Residue swaps in an antibody Fv directed at a Ferrimonas protein

The target is the Ferrimonas protein annotated as Replication region DNA-binding N-term, possibly a single domain of it.

Target sequence: MNQDILLALAKLHHQGHEVTLARLKGAATGRHPMPALIQAIKAYQADPQAVLAQLPLPETPPSPAPQQEDRLAQLERQVALLSARLEALEAKLR

Starting Fv, with heavy (HC) and light (LC) chains each numbered sequentially: VH: EVQLVESGGGLVQPGGSLRLSCAASGFTVSNHPIHWVRQAPGKGLEWVAYISVKFEGISYADSVKGRFTISADTSKNTAYLQMNSLRAEDTAVYYCARFDYANGKYNFYWGQGTLVTVSS VL: DIQMTQSPSSLSASVGDRVTITCRASQSISSSLAWYQQKPGKAPKLLIYSASSLQSGVPSRFSGSRSGTDFTLTISSLQPEDFATYYCQQYFKRPYTFGQGTKVEIK

Predicted structure:
């Protein structure tokens, strides 16, 4: 599928718009043959997630090299989560 | 490694407000949508809200429209759920999640949840 | 909104039993259906996506199938670690609704 059509489908999908020919034509960059737009709409209607899965998205930038501060923050989150679960469990045992 | 960590839960009175945070790592919130899903004690799962920064999409479940606002800060790689006018029925564990269909993959990741209790 | 009707609400089974759980969508959702396992105090764990695709690291005794708007999760030989609550979720159209859950208990 043409990348401009695919990006337009993704935009309409994520904004919650019904995918219509008029909206797809307006959202897609450049001119596209009517048959290509109709085929894209049919493919999307049949299986939206399979069509959207074709969309290439940028890879996540590499995480910064592990630093003592990052590990400390991560551990503090884990402690907070475990403390909250322990408090909830203790409340149930009352 | 993809990780989602919720925070900001706690006890709040009816009519009060609370802001939940979802810190993401191993991916960017600028490219991948974030969802909030909640589970009342002893109950099932309820989808709450969604944000796509890349495609400028936001939506809410009817049960929270007008009271909850989802947002993201891409510089902190964090999504937020601002909860206003809280009611007893909003009491739940709140999960943030990534449900992603891109790069030929389906990715379903959940945080561990944060408890919100709305009680006098 | 797309309603997901899950059945049964609970069941009792023995280790080694074949267990079948169903979800029916109120309208076509294509194959945009996930199955989750949830144990008390834990986040849901994905088992099946796209109706029938097994998630990496999930035992092969779990399988999913689709017939029109009817979706089935099958556990071919129940193990002690499989006692949990199971949910289906449609992700065809927001709001991404869940079935009400099926609690699988030891007999």
């Amino acid at each position: 599928m043409n990348q401009d059509i695919l990006l337009a489908l993704a935009k309409l999908h994520h904004q919650g718009h019904e995918v219509t020919l008029a909206r797809l034509k307006g959202a897609a960059t450049g001119r596209h043959p009517m048959p290509a737009l109709i085929q894209a709409i049919k493919a999307y209607q049949a299986d939206p997630q399979a069509v959207l899965a074709q969309l290439p998205l940028p890879e996540t930038p590499p995480s910064p090299a592990p630093q003592q501060e990052d590990r400390l923050a991560q551990l503090e989150r884990q402690v907070a989560l475990l403390s909250a679960r322990l408090e909830a469990l203790e409340a149930k045992l009352r | 490694e993809v990780q989602l960590v919720e925070s900001g839960g706690g006890l709040v009175q009816p009519g009060g407000s609370l802001r939940l945070s979802c810190a993401a790592s191993g991916f960017t919130v600028s490219n991948h949508p974030i969802h909030w899903v909640r589970q009342a004690p002893g109950k099932g799962l309820e989808w709450v809200a969604y944000i796509s920064v890349k495609f400028e999409g936001i939506s809410y479940a009817d049960s929270v429209k007008g009271r909850f606002t989802i947002s993201a800060d891409t510089s902190k790689n964090t999504a937020y759920l601002q909860m206003n006018s809280l009611r007893a029925e909003d009491t739940a564990v709140y999960y943030c999640a990534r449900f992603d269909y891109a790069n030929g993959k389906y990715n379903f990741y959940w945080g561990q949840g944060t408890l919100v209790t709305v009680s006098s | 909104d797309i309603q997901m009707t899950q059945s049964p609400s609970s069941l009792s089974a023995s280790v080694g039993d074949r267990v079948t759980i169903t979800c029916r969508a109120s309208q076509s959702i294509s194959s945009s259906l996930a199955w989750y396992q949830q144990k008390p105090g834990k986040a849901p764990k994905l088992l099946i996506y796209s109706a029938s695709s097994l998630q990496s690291g999930v035992p092969s005794r779990f399988s999913g199938s689709r017939s029109g708007t009817d979706f089935t999760l099958t556990i071919s030989s129940l193990q002690p670690e499989d006692f949990a609550t199971y949910y289906c979720q449609q992700y065809f159209k927001r709001p991404y609704t869940f079935g009400q859950g099926t609690k699988v208990e030891i007999k």

All structures, and all judgments of whether a swap helps, harms or preserves binding, are computed rather than measured.

The first mutant is LC S30H+Y96F. LC Ser30 hydrogen-bonds to the backbone of target Ala46, while LC Tyr96 grazes target His13 and Gln49. For binding, the pair is predicted to be detrimental. The pose shifts, with His30 lying against target Gln45 and Ala46 and bonding to the Gln45 backbone, and Phe96 only brushing Gln49. Either the bulkier imidazole or the missing tyrosine hydroxyl could be responsible. The starting Fv remains the working design.

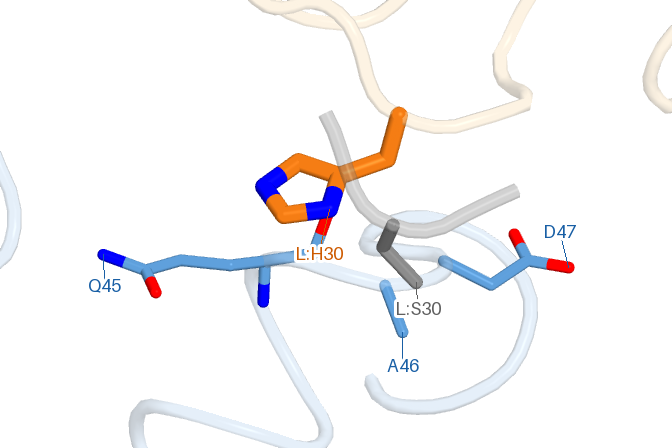
LC S30H near target Gln45, Ala46 and Asp47, with the old side chain gray, the new one orange and target residues blue. Here and below, any dashes link polar atoms that lie close in one sampled model; the text counts only contacts that most of the models share.

HC Y50R replaces a CDR-H2 tyrosine that both rests against target His14 and hydrogen-bonds to it. In this variant, the modelled interaction is greatly weakened, and no reliable pose emerges. A flexible, charged arginine probably cannot reproduce the ring and hydroxyl that together hold the histidine. Tyr50 stays.

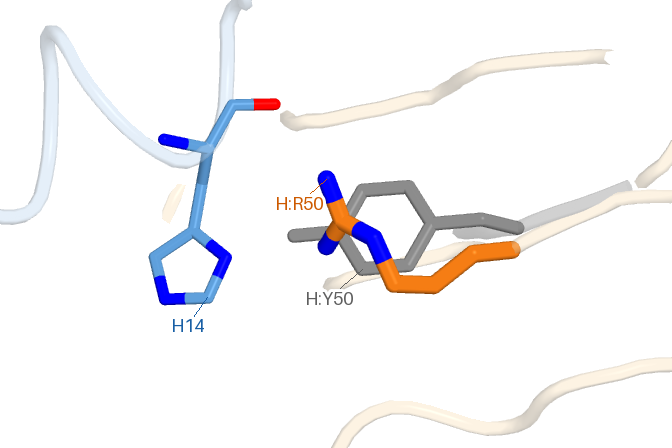
HC Y50R overlaid on the earlier pose, beside target His14.

In HC T28A+A102Y, Thr28 has no consistent target contact, and Ala102 in CDR-H3 touches target Leu57. Given these swaps, the model expects essentially unaltered binding. In a shifted pose, Tyr102 spreads along target Leu55 through Pro58, and Ala28 and HC Asn77 reach target Pro62. However, HC His32 loses its contact with Leu57 and HC Asn103 its bond to that residue's backbone, so gains and losses may cancel. Neither swap is kept.

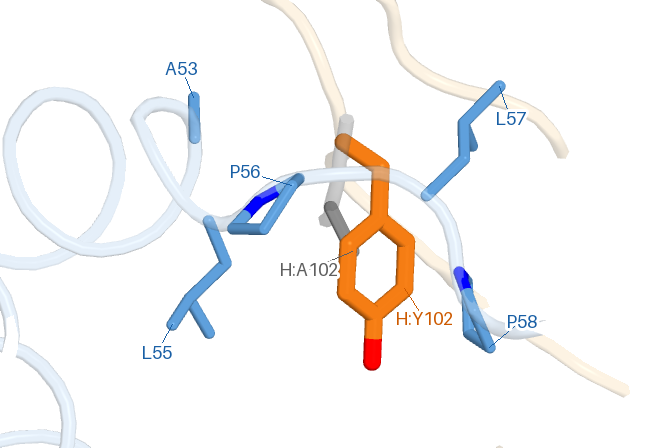
HC A102Y with target Ala53 and Leu55 through Pro58, the old binder overlaid on the new pose.

HC N31G+LC S32Y alters an asparagine that lies against target Pro58 and a serine that hydrogen-bonds to target Gln49. The combination is predicted to be detrimental and is set aside. The complex cannot be modelled with confidence, so lost contact at HC 31 and crowding at LC 32 are both only possibilities.

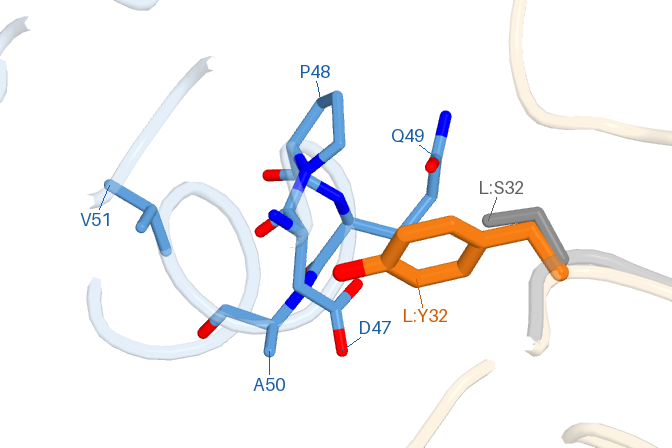
LC S32Y overlaid on the earlier pose, near target Asp47 through Val51.

HC F55R+G57H falls in CDR-H2. Phe55 nestles among target Ala10, Lys11, His14 and Leu55, with its backbone bonded to target Gln15, while Gly57 skims His14 and Gln15. The predicted interaction is severely weakened, with no dependable pose. Arginine plausibly suits this largely nonpolar patch poorly, especially beside a lysine, although His57 may also interfere. The working design is unchanged.

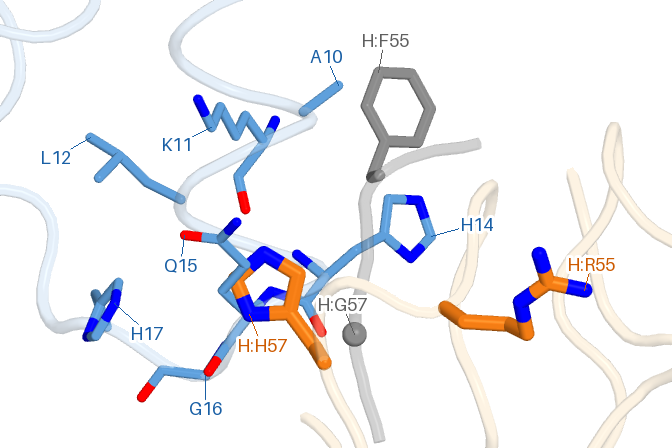
HC F55R+G57H overlaid on the earlier pose, near target Ala10, Lys11, His14 and Gln15.

In HC Y106Q+LC S32D, both original residues engage target Gln49: Tyr106 by side-chain contact and Ser32 by a hydrogen bond. Tyr106 also bonds to the backbone of target Ala50. The model expects sharply diminished binding, and the pair is dropped. No trustworthy pose is found, but losing an aromatic surface and placing a carboxylate near target Asp47 are both plausible costs.

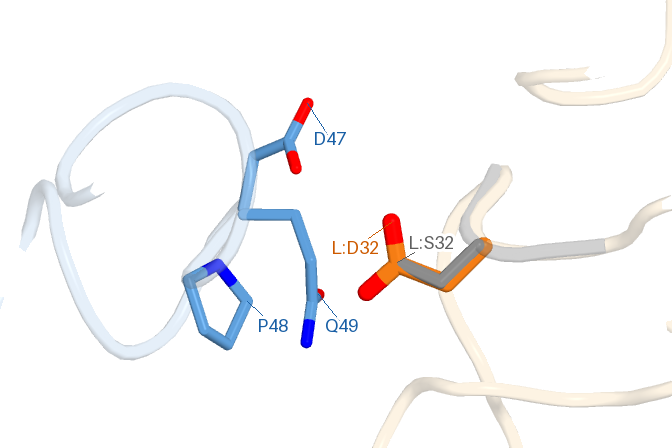
LC S32D overlaid on the earlier pose, near target Asp47, Pro48 and Gln49.

HC Y101T+LC Y91V removes two tyrosines that flank target Gln49. HC Tyr101 also touches target Ala53, and LC Tyr91 bonds to Gln49 through its backbone. For predicted binding, the pair is beneficial. Thr101 still touches both target residues and adds a hydrogen bond to Gln49 and a backbone-to-backbone bond with Ala53, suggesting that a short side chain lets CDR-H3 settle closer to the helix. Val91 keeps the backbone bond but loses the packing. This mutant becomes the working design.

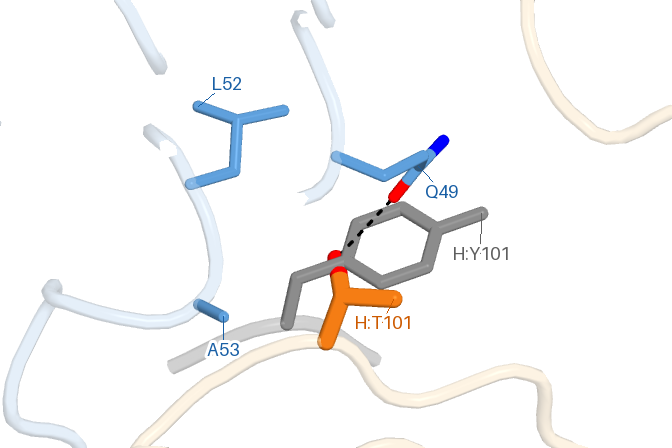
HC Y101T with target Gln49, Leu52 and Ala53.

HC N103V changes a residue that pairs its backbone with target Ala53 and Leu55, lies along Pro56 and Leu57, and hydrogen-bonds to the Leu57 backbone and Glu59. In this variant, the computed interaction is weakened. The pose moves, and Val103 retains only the Ala53 bond while touching target Gln54. Neighboring HC Gly104 loses its own bond to Ala53. Valine lacks the amide, and its branching may disturb the backbone pairing. Asn103 is retained.

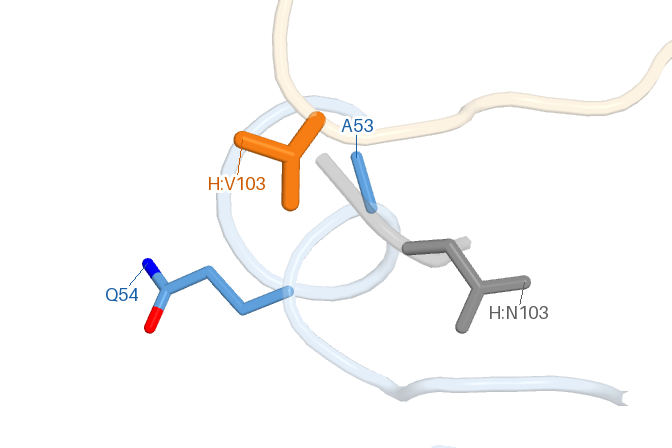
HC N103V with target Ala53 and Gln54, the old binder overlaid on the new pose.

LC V91Y restores tyrosine where valine offers only a backbone bond to target Gln49. Given this swap, the model expects improved binding. The ring again rests against Gln49, the bond persists, and HC Tyr106 gains contact with target Ala53. The earlier benefit can therefore be assigned to HC Y101T, with Val91 apparently a cost. The working design now differs from the start by HC Y101T alone.

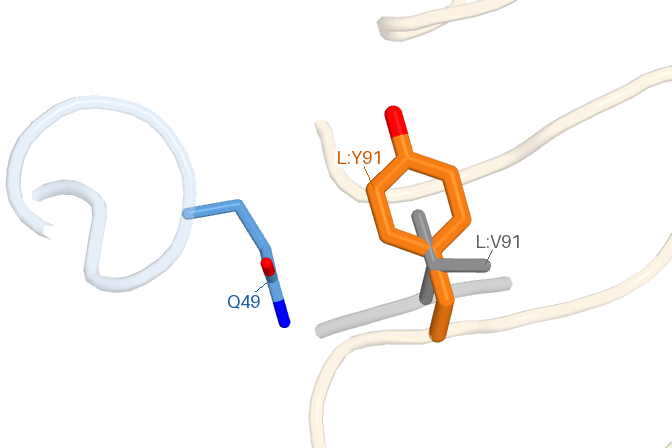
LC V91Y beside target Gln49.

In HC A102G+LC R94L, Ala102 touches target Leu57, while Arg94 in CDR-L3 lies against target His14 and bonds to the backbones of His13 and His14. The pair is predicted to be beneficial. Gly102 only skims target Leu52, Ala53, Leu55 and Leu57, and Leu94 keeps nonpolar contact with His14. As the pose shifts, HC Tyr50 gains a bond to the His14 backbone and LC Tyr96 one to His13, although some contacts lapse, including that of HC Ser52 with His14. The smaller side chains may let these tyrosines approach, but their separate effects are unknown. Both swaps join the working design.

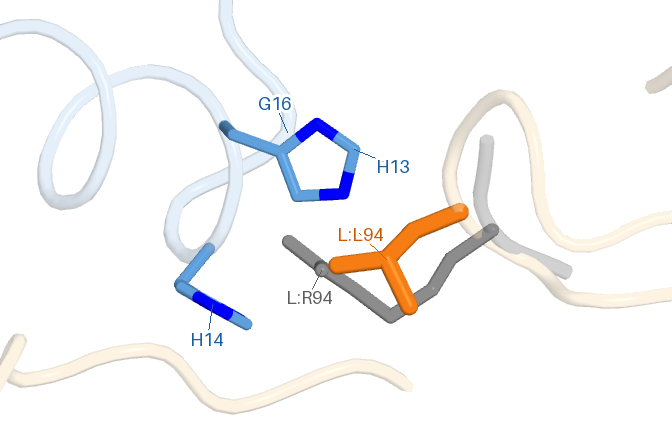
LC R94L with target His13, His14 and Gly16, the old binder overlaid on the new pose.

HC P33I+F55S replaces a proline that grazes target His14 and the phenylalanine whose patch now also includes target Leu7. The modelled interaction is greatly weakened. Ile33 contacts His14, but Ser55 keeps only Lys11 and the backbone bond to Gln15, and HC Tyr50 loses both hydrogen bonds to His14. Serine probably leaves the nonpolar patch uncovered, and Ile33 may disturb Tyr50. Neither is adopted.

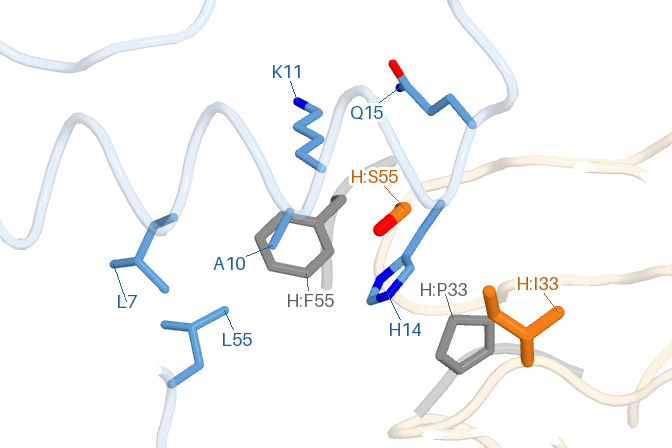
HC P33I+F55S with target Leu7, Ala10, Lys11, His14, Gln15 and Leu55.

HC Y106R acts on a CDR-H3 tyrosine that now rests on target Ala53. The model expects diminished binding. The pose shifts and Arg106 finds no lasting partner, suggesting that a ring covers this small methyl group better than a mobile, charged chain does. Tyr106 stays.

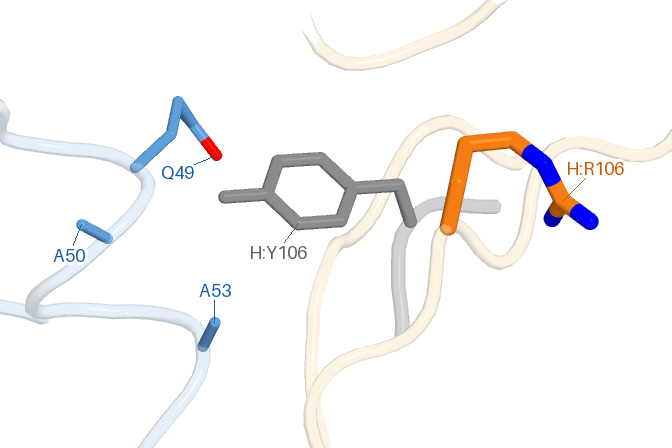
HC Y106R near target Gln49, Ala50 and Ala53.

HC F55V+LC Y96W changes the phenylalanine on the patch around target Ala10 and a tyrosine that now hydrogen-bonds to target His13 and Gln49. The pair is predicted to be strongly detrimental, yields no credible pose and is discarded. Valine may be too short to span the patch, while tryptophan is bulkier than tyrosine and lacks its hydroxyl.

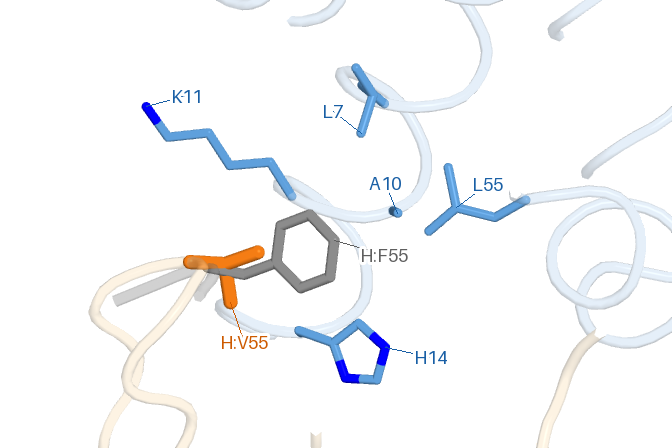
HC F55V overlaid on the earlier pose, near target Leu7, Ala10, Lys11, His14 and Leu55.

HC N31Y replaces the CDR-H1 asparagine lying against target Pro58. In this variant, the predicted interaction is roughly preserved. Tyr31 touches the same proline and HC Lys54 loses contact with target Leu57, so the larger ring seems to add little. The working design keeps Asn31.

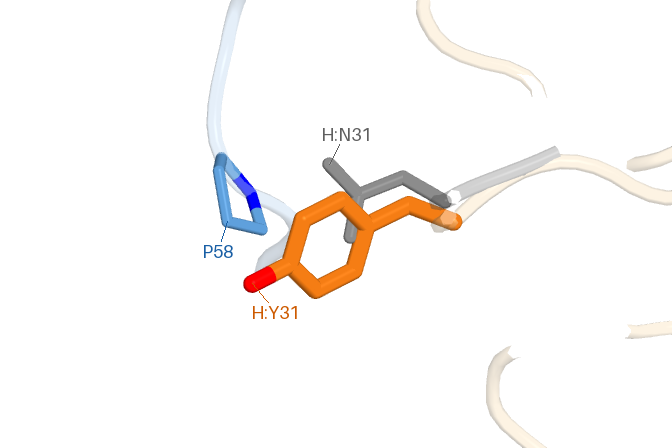
HC N31Y beside target Pro58, the old binder overlaid on the new pose.

In HC G102V+LC S32F, both original residues make only glancing contacts, Gly102 around target Leu55 and Leu57 and Ser32 with target Asp47 and Gln49. The model expects greatly diminished binding. Val102 meets Leu57 and Phe32 meets Asp47 and Pro48, but the pose shifts. HC Tyr106 leaves Ala53, LC Leu94 leaves His14, and LC Tyr96 loses its bond to His13. Added bulk at either site may pry the partners apart, and the pair is not kept.

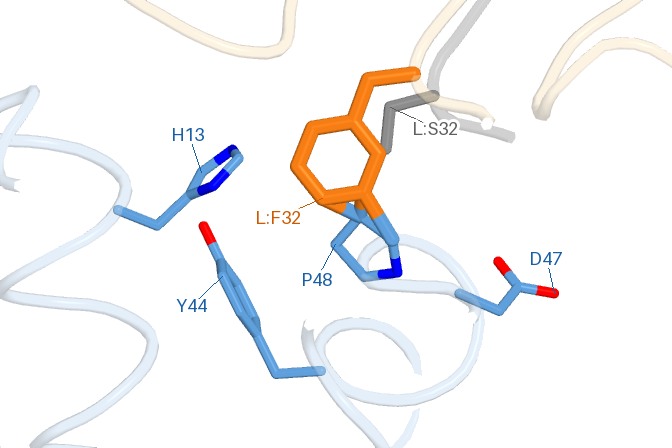
LC S32F with target His13, Tyr44, Asp47 and Pro48, the old binder overlaid on the new pose.

The best design overall carries HC Y101T+A102G and LC R94L. It has a confidently modelled interface and is predicted to bind far better than the starting Fv.

Final sequence: VH: EVQLVESGGGLVQPGGSLRLSCAASGFTVSNHPIHWVRQAPGKGLEWVAYISVKFEGISYADSVKGRFTISADTSKNTAYLQMNSLRAEDTAVYYCARFDTGNGKYNFYWGQGTLVTVSS VL: DIQMTQSPSSLSASVGDRVTITCRASQSISSSLAWYQQKPGKAPKLLIYSASSLQSGVPSRFSGSRSGTDFTLTISSLQPEDFATYYCQQYFKLPYTFGQGTKVEIK

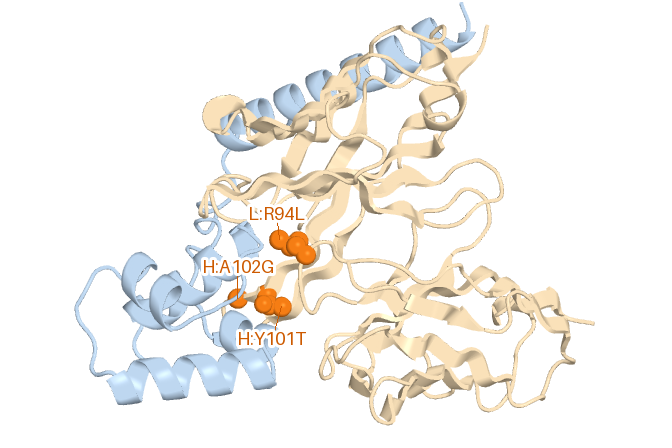
The final complex, with the target pale blue, the binder pale orange and side chains that differ from the start as orange spheres.

Around target His13 and His14, the predictions favor aromatic side chains: HC Tyr50 and LC Tyr96 for hydrogen bonds, and HC Phe55 to cover the adjoining Leu7, Ala10, Lys11 and Leu55. At target Gln49 and Ala53, they favor a small polar threonine at HC 101, with tyrosines at LC 91 and HC 106. HC Asn103 and Gly104 should stay to bond with the target backbone from Ala53 to Leu57. HC Gly102 and LC Leu94 are favored as a pair, while extra aromatic bulk at HC 31 brings no predicted gain.

The predictions argue against arginine at HC 50 or 106 and valine at HC 103 or LC 91. Every mutant replacing HC Phe55 or LC Ser32 also fares worse, as do those replacing LC Tyr96, so these residues are best left alone, although each was changed only alongside another swap.